The target is an ArsR/SmtB family transcription factor from Sphingomonadales.

Target sequence: MATALDIFRALADATRLRILALLRTMELSVGELAQVLGQSQPRVSRHVKILVDAGLAERRKEGSWVFVALGVADRTGPVLAALDGWDLDGWKGAQGDHWTAADAARLAAVRAD

Starting minibinder sequence: MTFKEQVLRFLERWLPQIKAEIERLARLIAAGEGGSREELVREYNMFVRKYNQYAAVYERLAA

Folding the sequences together gives this model.
């Protein structure tokens, strides 16, 4: 079970914030993440492991293919809502304007229940 | 380059390659070639699902 410290440690990296932003909209393999991020597969794989161990991402197997997806909404929802609510440079730059606005509205509607 | 632009460039390169793979798998399935039909259909369905998800993101970002 991930601790609060594990979650904050996982969020304390610019690349991992970008991975989370991508996973809000797409399930991606490590290879695809590496291409988008311009980083080596071993480095991306380490980032993914940190996110998975914190419960912020999960690996999904489909046949012989492995994709990375967001972790369960109970874990990721509050984290993404906080990031959206702060709208700080490191998170804002990780998402691009179109994604941030749409995702924030959707998350706020979920939280208002 | 902004992160939005990095994502758009990735999708612009990758979507045609996924489509080509879908078409290749469709031809193999129709011809009864290239291995187990069940495995080919599974892979075909996975690439179709990937294409649809990525194309939707592309259309939203490019709008």
């Amino acid at each position: 079970m991930a601790t609060a410290l594990d979650i904050f440690r996982a969020l304390a990296d610019a690349t991992r914030l970008r991975i989370l932003a991508l996973l809000r909209t797409m399930e991606l393999s490590v290879g695809e993440l590496a291409q988008v991020l311009g980083q080596s597969q071993p480095r991306v794989s380490r980032h993914v492991k940190i996110l998975v161990d914190a419960g912020l991402a999960e690996r999904r197997k489909e046949g012989s293919w492995v994709f990375v997806a967001l972790g369960v909404a109970d874990r990721t929802g509050p984290v993404l809502a906080a990031l959206d609510g702060w709208d700080l440079d490191g998170w804002k730059g990780a998402q691009g304007d179109h994604w941030t606005a749409a995702d924030a509205a959707r998350l706020a509607a979920v939280r208002a229940d | 380059m902004t992160f939005k632009e990095q994502v758009l460039r990735f999708l612009e390169r990758w979507l045609p390659q996924i489509k080509a793979e879908i078409e290749r798998l469709a031809r193999l399935i129709a011809a009864g070639e290239g291995g187990s039909r069940e495995e080919l259909v599974r892979e075909y369905n996975m690439f179709v699902r990937k294409y649809n998800q990525y194309a939707a993101v592309y259309e939203r970002l490019a709008a």

All structures and outcomes here are computed, so every statement about binding is a prediction from a modelled interface, not a measurement.

What does L61D, in the binder's second helix, do to the starting design?

Result: Predicted binding is unchanged. Leu61 rests against the target's Trp99, whereas the short, charged Asp finds no lasting partner. Meanwhile, binder Val7 gains a contact with target Leu22. The leucine's contact seems dispensable, and the starting design remains the baseline, the design that each new candidate is built on and compared with.

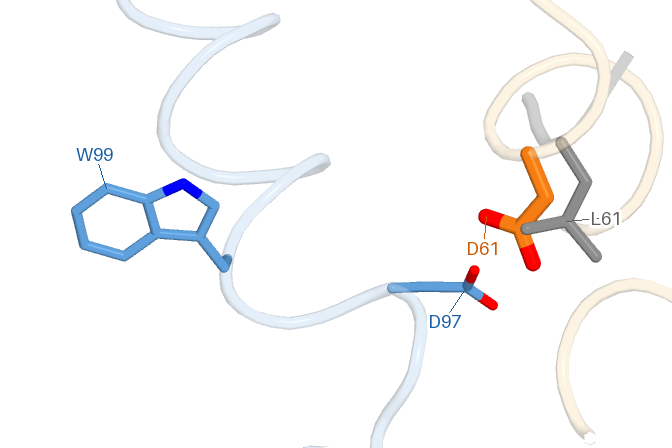
L61D beside target Asp97 and Trp99, with the old side chain in gray, the new one in orange and target residues in blue. Dashes in these pictures mark polar contacts in a single prediction; only those that persist from model to model count as bonds in the text.

How does F10W, in the first helix, compare?

Result: There is a large predicted gain. Phe10 lies against the target's Leu28, Glu32, Gln35 and Val36. Trp keeps all of these and adds a hydrogen bond to Gln35. Nearby, binder Gln6 now hydrogen-bonds to the backbone of target Val36, and binder Val7 touches target Leu22 and Val36. The broader indole ring probably covers this partly nonpolar patch more fully while offering an NH that Phe lacks. This candidate becomes the baseline.

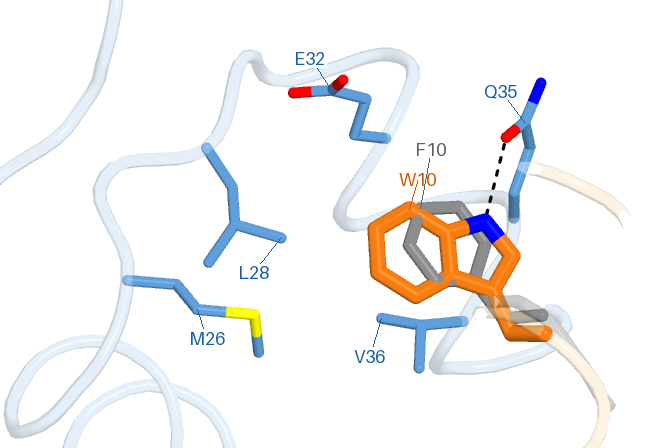
F10W with target Met26, Leu28, Glu32, Gln35 and Val36.

What happens with W14R, one helical turn further along?

Result: The modelled interface improves. Trp14 touches and hydrogen-bonds to the target's Glu32; Arg keeps the contact and forms a salt bridge. Pairing opposite charges plausibly outweighs the losses elsewhere: binder Lys50 no longer packs against Glu32, and binder Gln53 gives up a hydrogen bond to the backbone of target Thr25. The baseline now carries F10W/W14R.

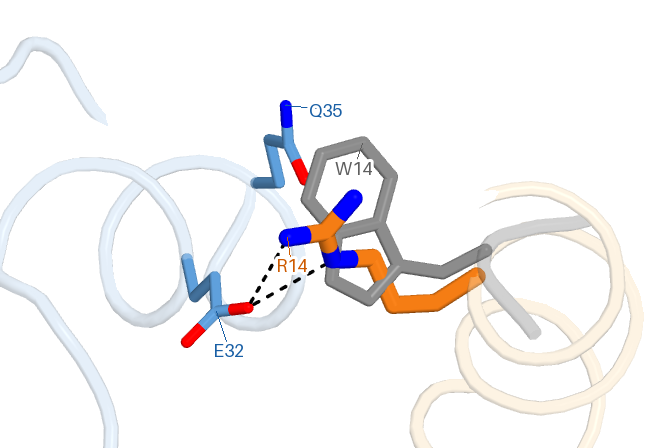
W14R with target Glu32 and Gln35.

Does R60Q, near the end of the second helix, make a difference?

Result: Predicted binding stays level. Arg60 only grazes the target's Thr25, and the neutral Gln makes no persistent contact, so there is apparently little to lose. The baseline keeps Arg60.

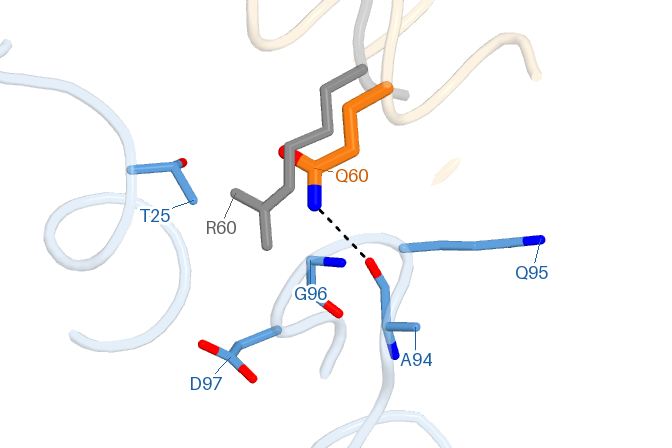
R60Q with target Thr25, Ala94, Gln95, Gly96 and Asp97.

How does the first-helix swap R14H fare?

Result: It brings a predicted loss. His still touches the target's Glu32, but a hydrogen bond replaces the salt bridge. Histidine is mostly uncharged at neutral pH, and like the earlier Trp it does less well than Arg, which suggests that positive charge is what counts here. Arg14 stays.

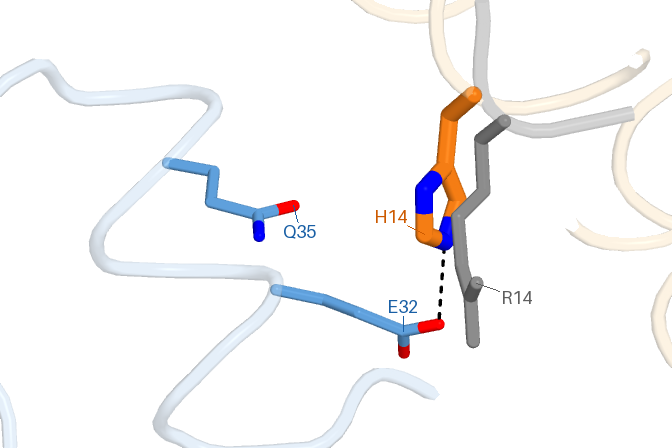
R14H with target Glu32 and Gln35.

What is the effect of V41I, in the second helix?

Result: The modelled interface holds steady. Neither Val nor the slightly larger Ile is in regular contact with the target, so the extra carbon has nothing there to engage. The swap is not kept.

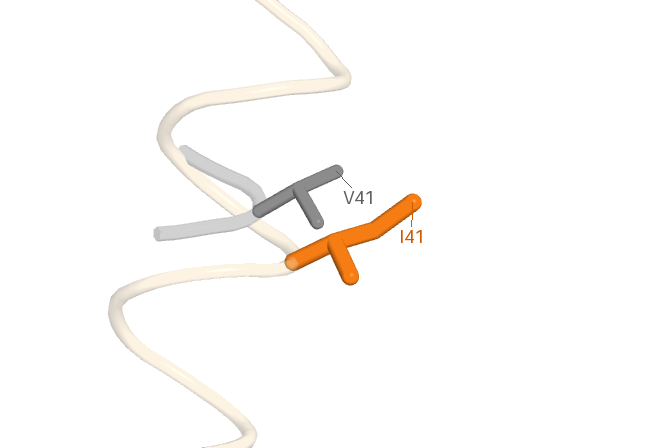
V41I, with no target residue near enough to draw.

What follows from F3Y, at the start of the first helix?

Result: Predicted binding is reduced. Phe3 sits against the target's Arg18, Leu22 and Leu37. Tyr keeps Arg18 but trades the leucines for Ala94 and Gly96. Binder Gln6 switches its hydrogen bond from the backbone of target Val36 to Arg18, and binder Val7 loses target Leu22. The added hydroxyl probably suits the greasy leucine surface poorly and displaces the ring. Phe3 is retained.

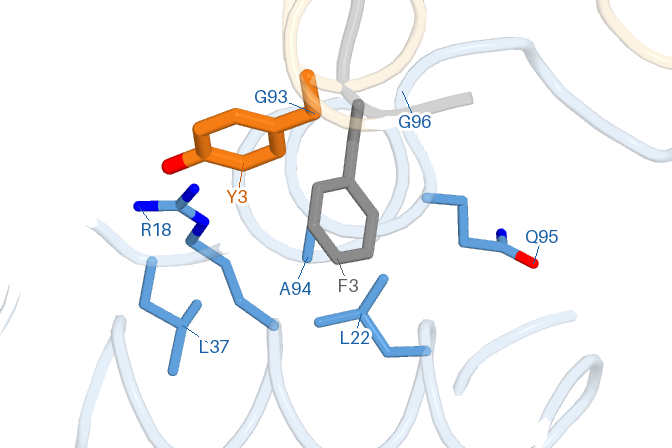
F3Y with target Arg18, Leu22, Leu37 and residues Gly93 to Gly96.

Does S36P, in the loop between the binder's helices, alter anything?

Result: No gain or loss is predicted. Proline restricts the backbone, but neither it nor Ser has a stable contact with the target from this position. The baseline stands.

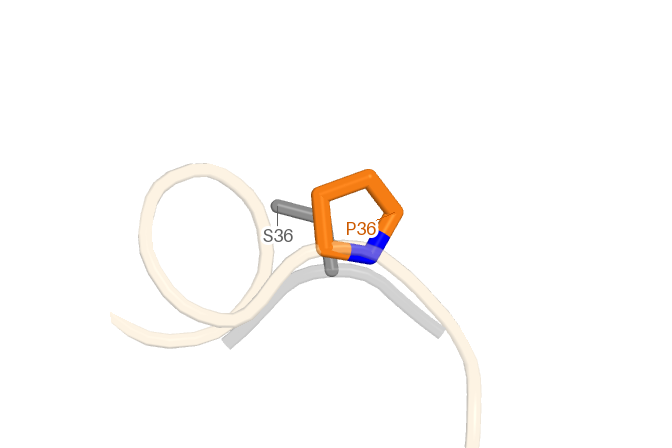
S36P, with no target residue within drawing range.

Where does F47R, in the middle of the second helix, leave the design?

Result: Predicted binding is about the same. Phe47 leans on the target's Trp65, a contact that Arg does not maintain, while binder Arg49 picks up a salt bridge with target Glu27. Either the aromatic contact is worth little or the new charge pair offsets its loss. The baseline keeps Phe47.

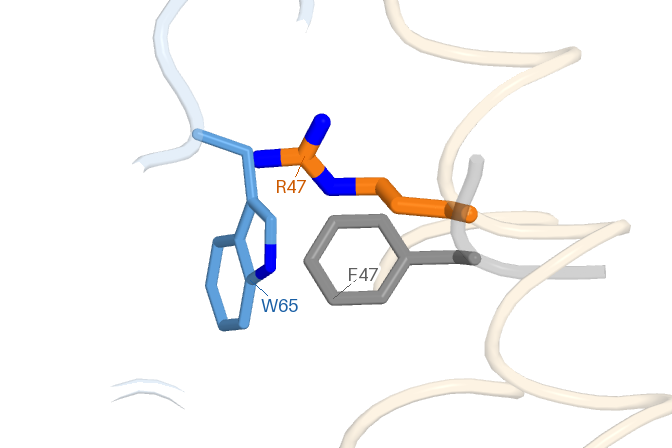
F47R with target Trp65.

What comes of Y54L, further along the same helix?

Result: The modelled interface neither improves nor deteriorates. Tyr54 touches the target's Met26, Leu28 and Glu32, and hydrogen-bonds to Glu32 and the backbone of Glu27. Leu retains only the Met26 contact. The contacts do not explain why so much can go at no apparent cost. Tyr54 remains.

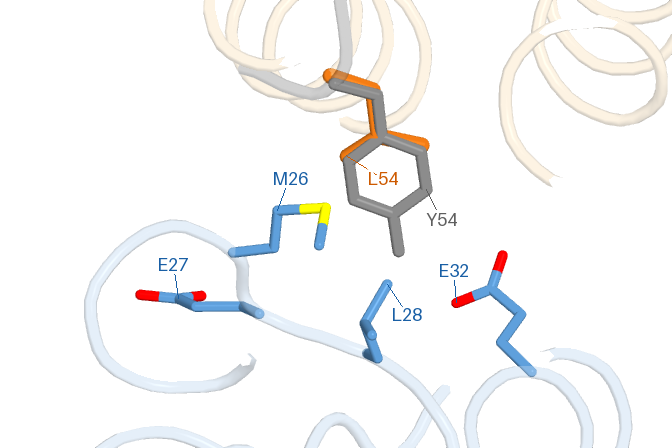
Y54L with target Met26, Glu27, Leu28 and Glu32.

How does the design respond to F3D, in the first helix?

Result: The modelled interface deteriorates sharply. Asp forms a salt bridge with the target's Arg18, and binder Gln6 gains a hydrogen bond to the same residue. However, the ring's packing against target Arg18, Leu22 and Leu37 is gone, as is the contact between binder Val7 and Leu22. Both Tyr and Asp abandon the leucines, which suggests that covering them matters more than pairing with the neighbouring charge. Phe3 stays.

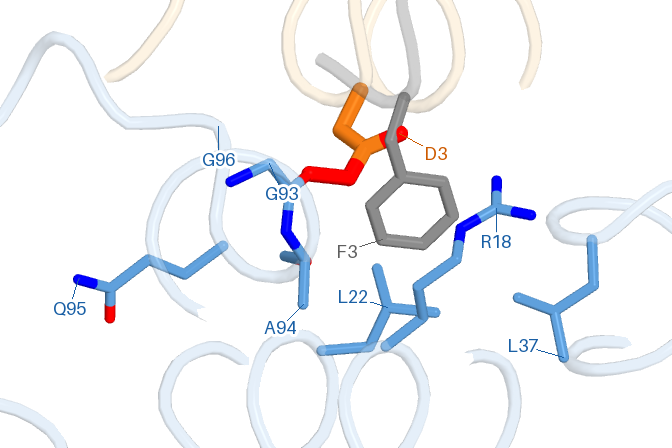
F3D with target Arg18, Leu22, Leu37 and residues Gly93 to Gly96.

What does R42Q, in the second helix, change?

Result: Predicted binding is unchanged. Arg42 has no consistent partner on the target, and Gln merely brushes Gly63 there. The charge at this peripheral position seems unimportant, and the swap is set aside.

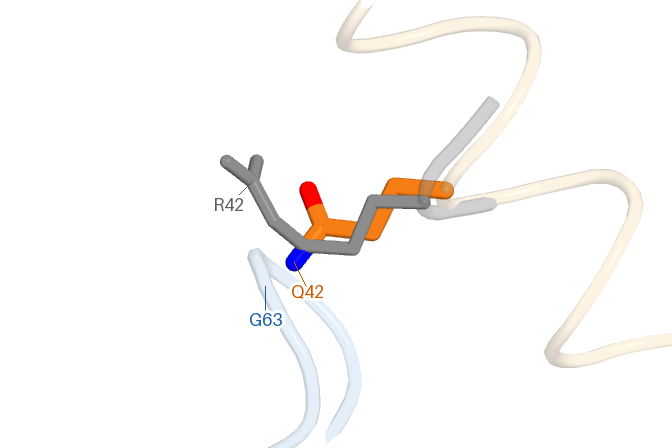
R42Q with target Gly63.

How does Y54F, which removes a hydroxyl from the second helix, turn out?

Result: The prediction is essentially level. Phe preserves the packing against target Met26, Leu28 and Glu32 but cannot make the tyrosine's hydrogen bonds. Binder Gln53 regains its bond to the backbone of target Thr25. With Leu also tolerated, neither the hydroxyl nor the ring appears essential at position 54. The baseline is unaltered.

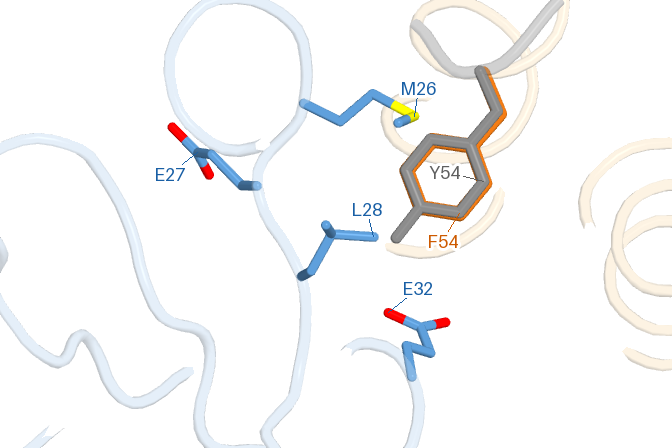
Y54F with target Met26, Glu27, Leu28 and Glu32.

What about R49N, also in the second helix?

Result: The modelled interface is no better and no worse. Arg49 forms a salt bridge with the target's Glu62, while the shorter, neutral Asn holds no contact. Water may compete for this charge pair and limit its value; salt bridges evidently differ in what they contribute. Arg49 is kept.

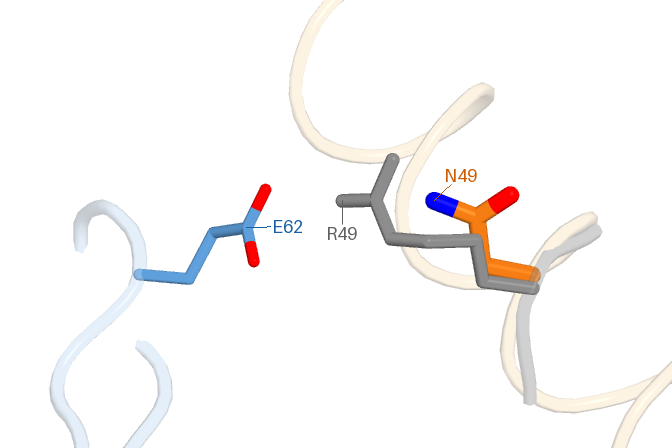
R49N with target Glu62.

What does W10H do in the first helix?

Result: The predicted loss is large. His touches the target's Glu32 and Val36 and hydrogen-bonds to Glu32, but loses Leu28 and Gln35. Binder Phe3 also lets go of target Leu37, and binder Gln6 of the Val36 backbone, although binder Arg49 gains a salt bridge with target Glu27. A small polar ring probably cannot cover this patch or support the neighbouring contacts as Trp does. The baseline keeps Trp10.

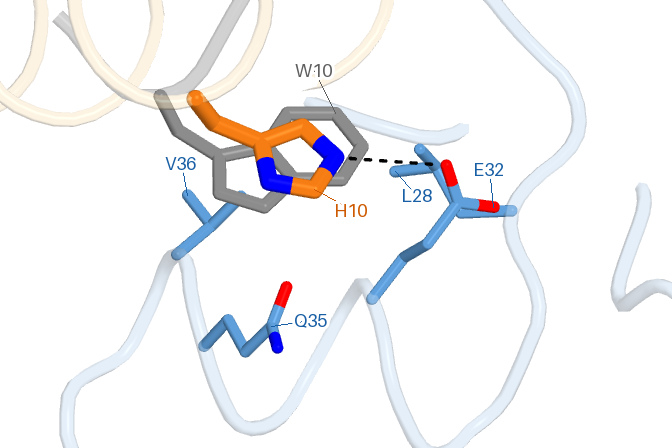
W10H with target Leu28, Glu32, Gln35 and Val36.

How does L11F, at the adjacent position, perform?

Result: Predicted binding is reduced. Leu11 makes only glancing contact with the target's Met26. Phe packs against it more fully, but the binder shifts its position on the target. The bulkier ring may fit only by disturbing the rest of the interface. Leu11 stays.

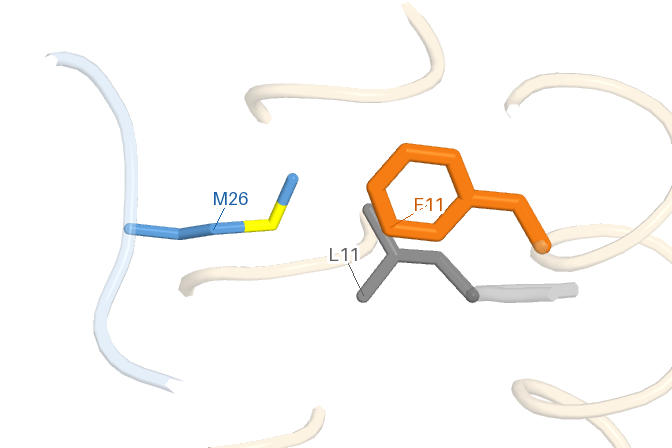
L11F with target Met26.

What is the outcome of R60A, near the binder's C-terminus?

Result: The modelled interface shows no clear change. In place of the arginine's faint contact with target Thr25, Ala touches target Arg106 and Leu107, and its backbone hydrogen-bonds to Arg106. Binder Phe3 gains target Trp99, and binder Lys4 packs and forms a salt bridge with target Asp103, while binder Gln6 loses its bond to the backbone of target Val36. The contacts alone do not explain why these additions bring no predicted gain. The swap is not carried forward.

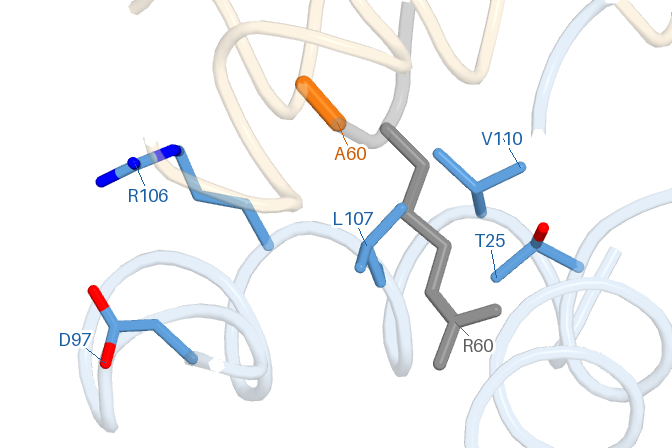
R60A with target Thr25, Asp97, Arg106, Leu107 and Val110.

The best design overall is F10W/W14R, with a large predicted gain over the start and a confidently modelled interface.

Final sequence: MTFKEQVLRWLERRLPQIKAEIERLARLIAAGEGGSREELVREYNMFVRKYNQYAAVYERLAA

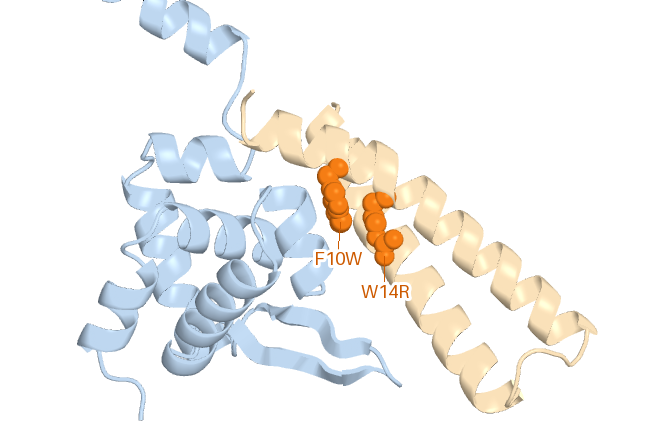
The final complex, with the target in pale blue, the binder in pale orange and the side chains that differ from the start as orange spheres.

For this target, the predictions favor a binder anchored by three positions on its first helix. Position 3 needs a nonpolar ring, Phe, against the target's Arg18, Leu22 and Leu37. Position 10 does best with the broad ring of Trp, which spans target Leu28, Glu32, Gln35 and Val36 and hydrogen-bonds to Gln35. Position 14 calls for a positive side chain, Arg, to pair with target Glu32. Binder Gln6 and Val7 add contacts around target Val36 and Leu22.

The second helix lies along the target's Thr25 to Leu28, Glu32, Glu62 and Trp65, and is more forgiving. The single swaps tried at binder positions 47, 49, 54, 60 and 61 leave predicted binding unchanged, as do those at 36, 41 and 42, which have little or no contact. The predictions argue against polar or charged groups at position 3, a small polar ring at 10, a bulky ring at 11 and loss of the positive charge at 14.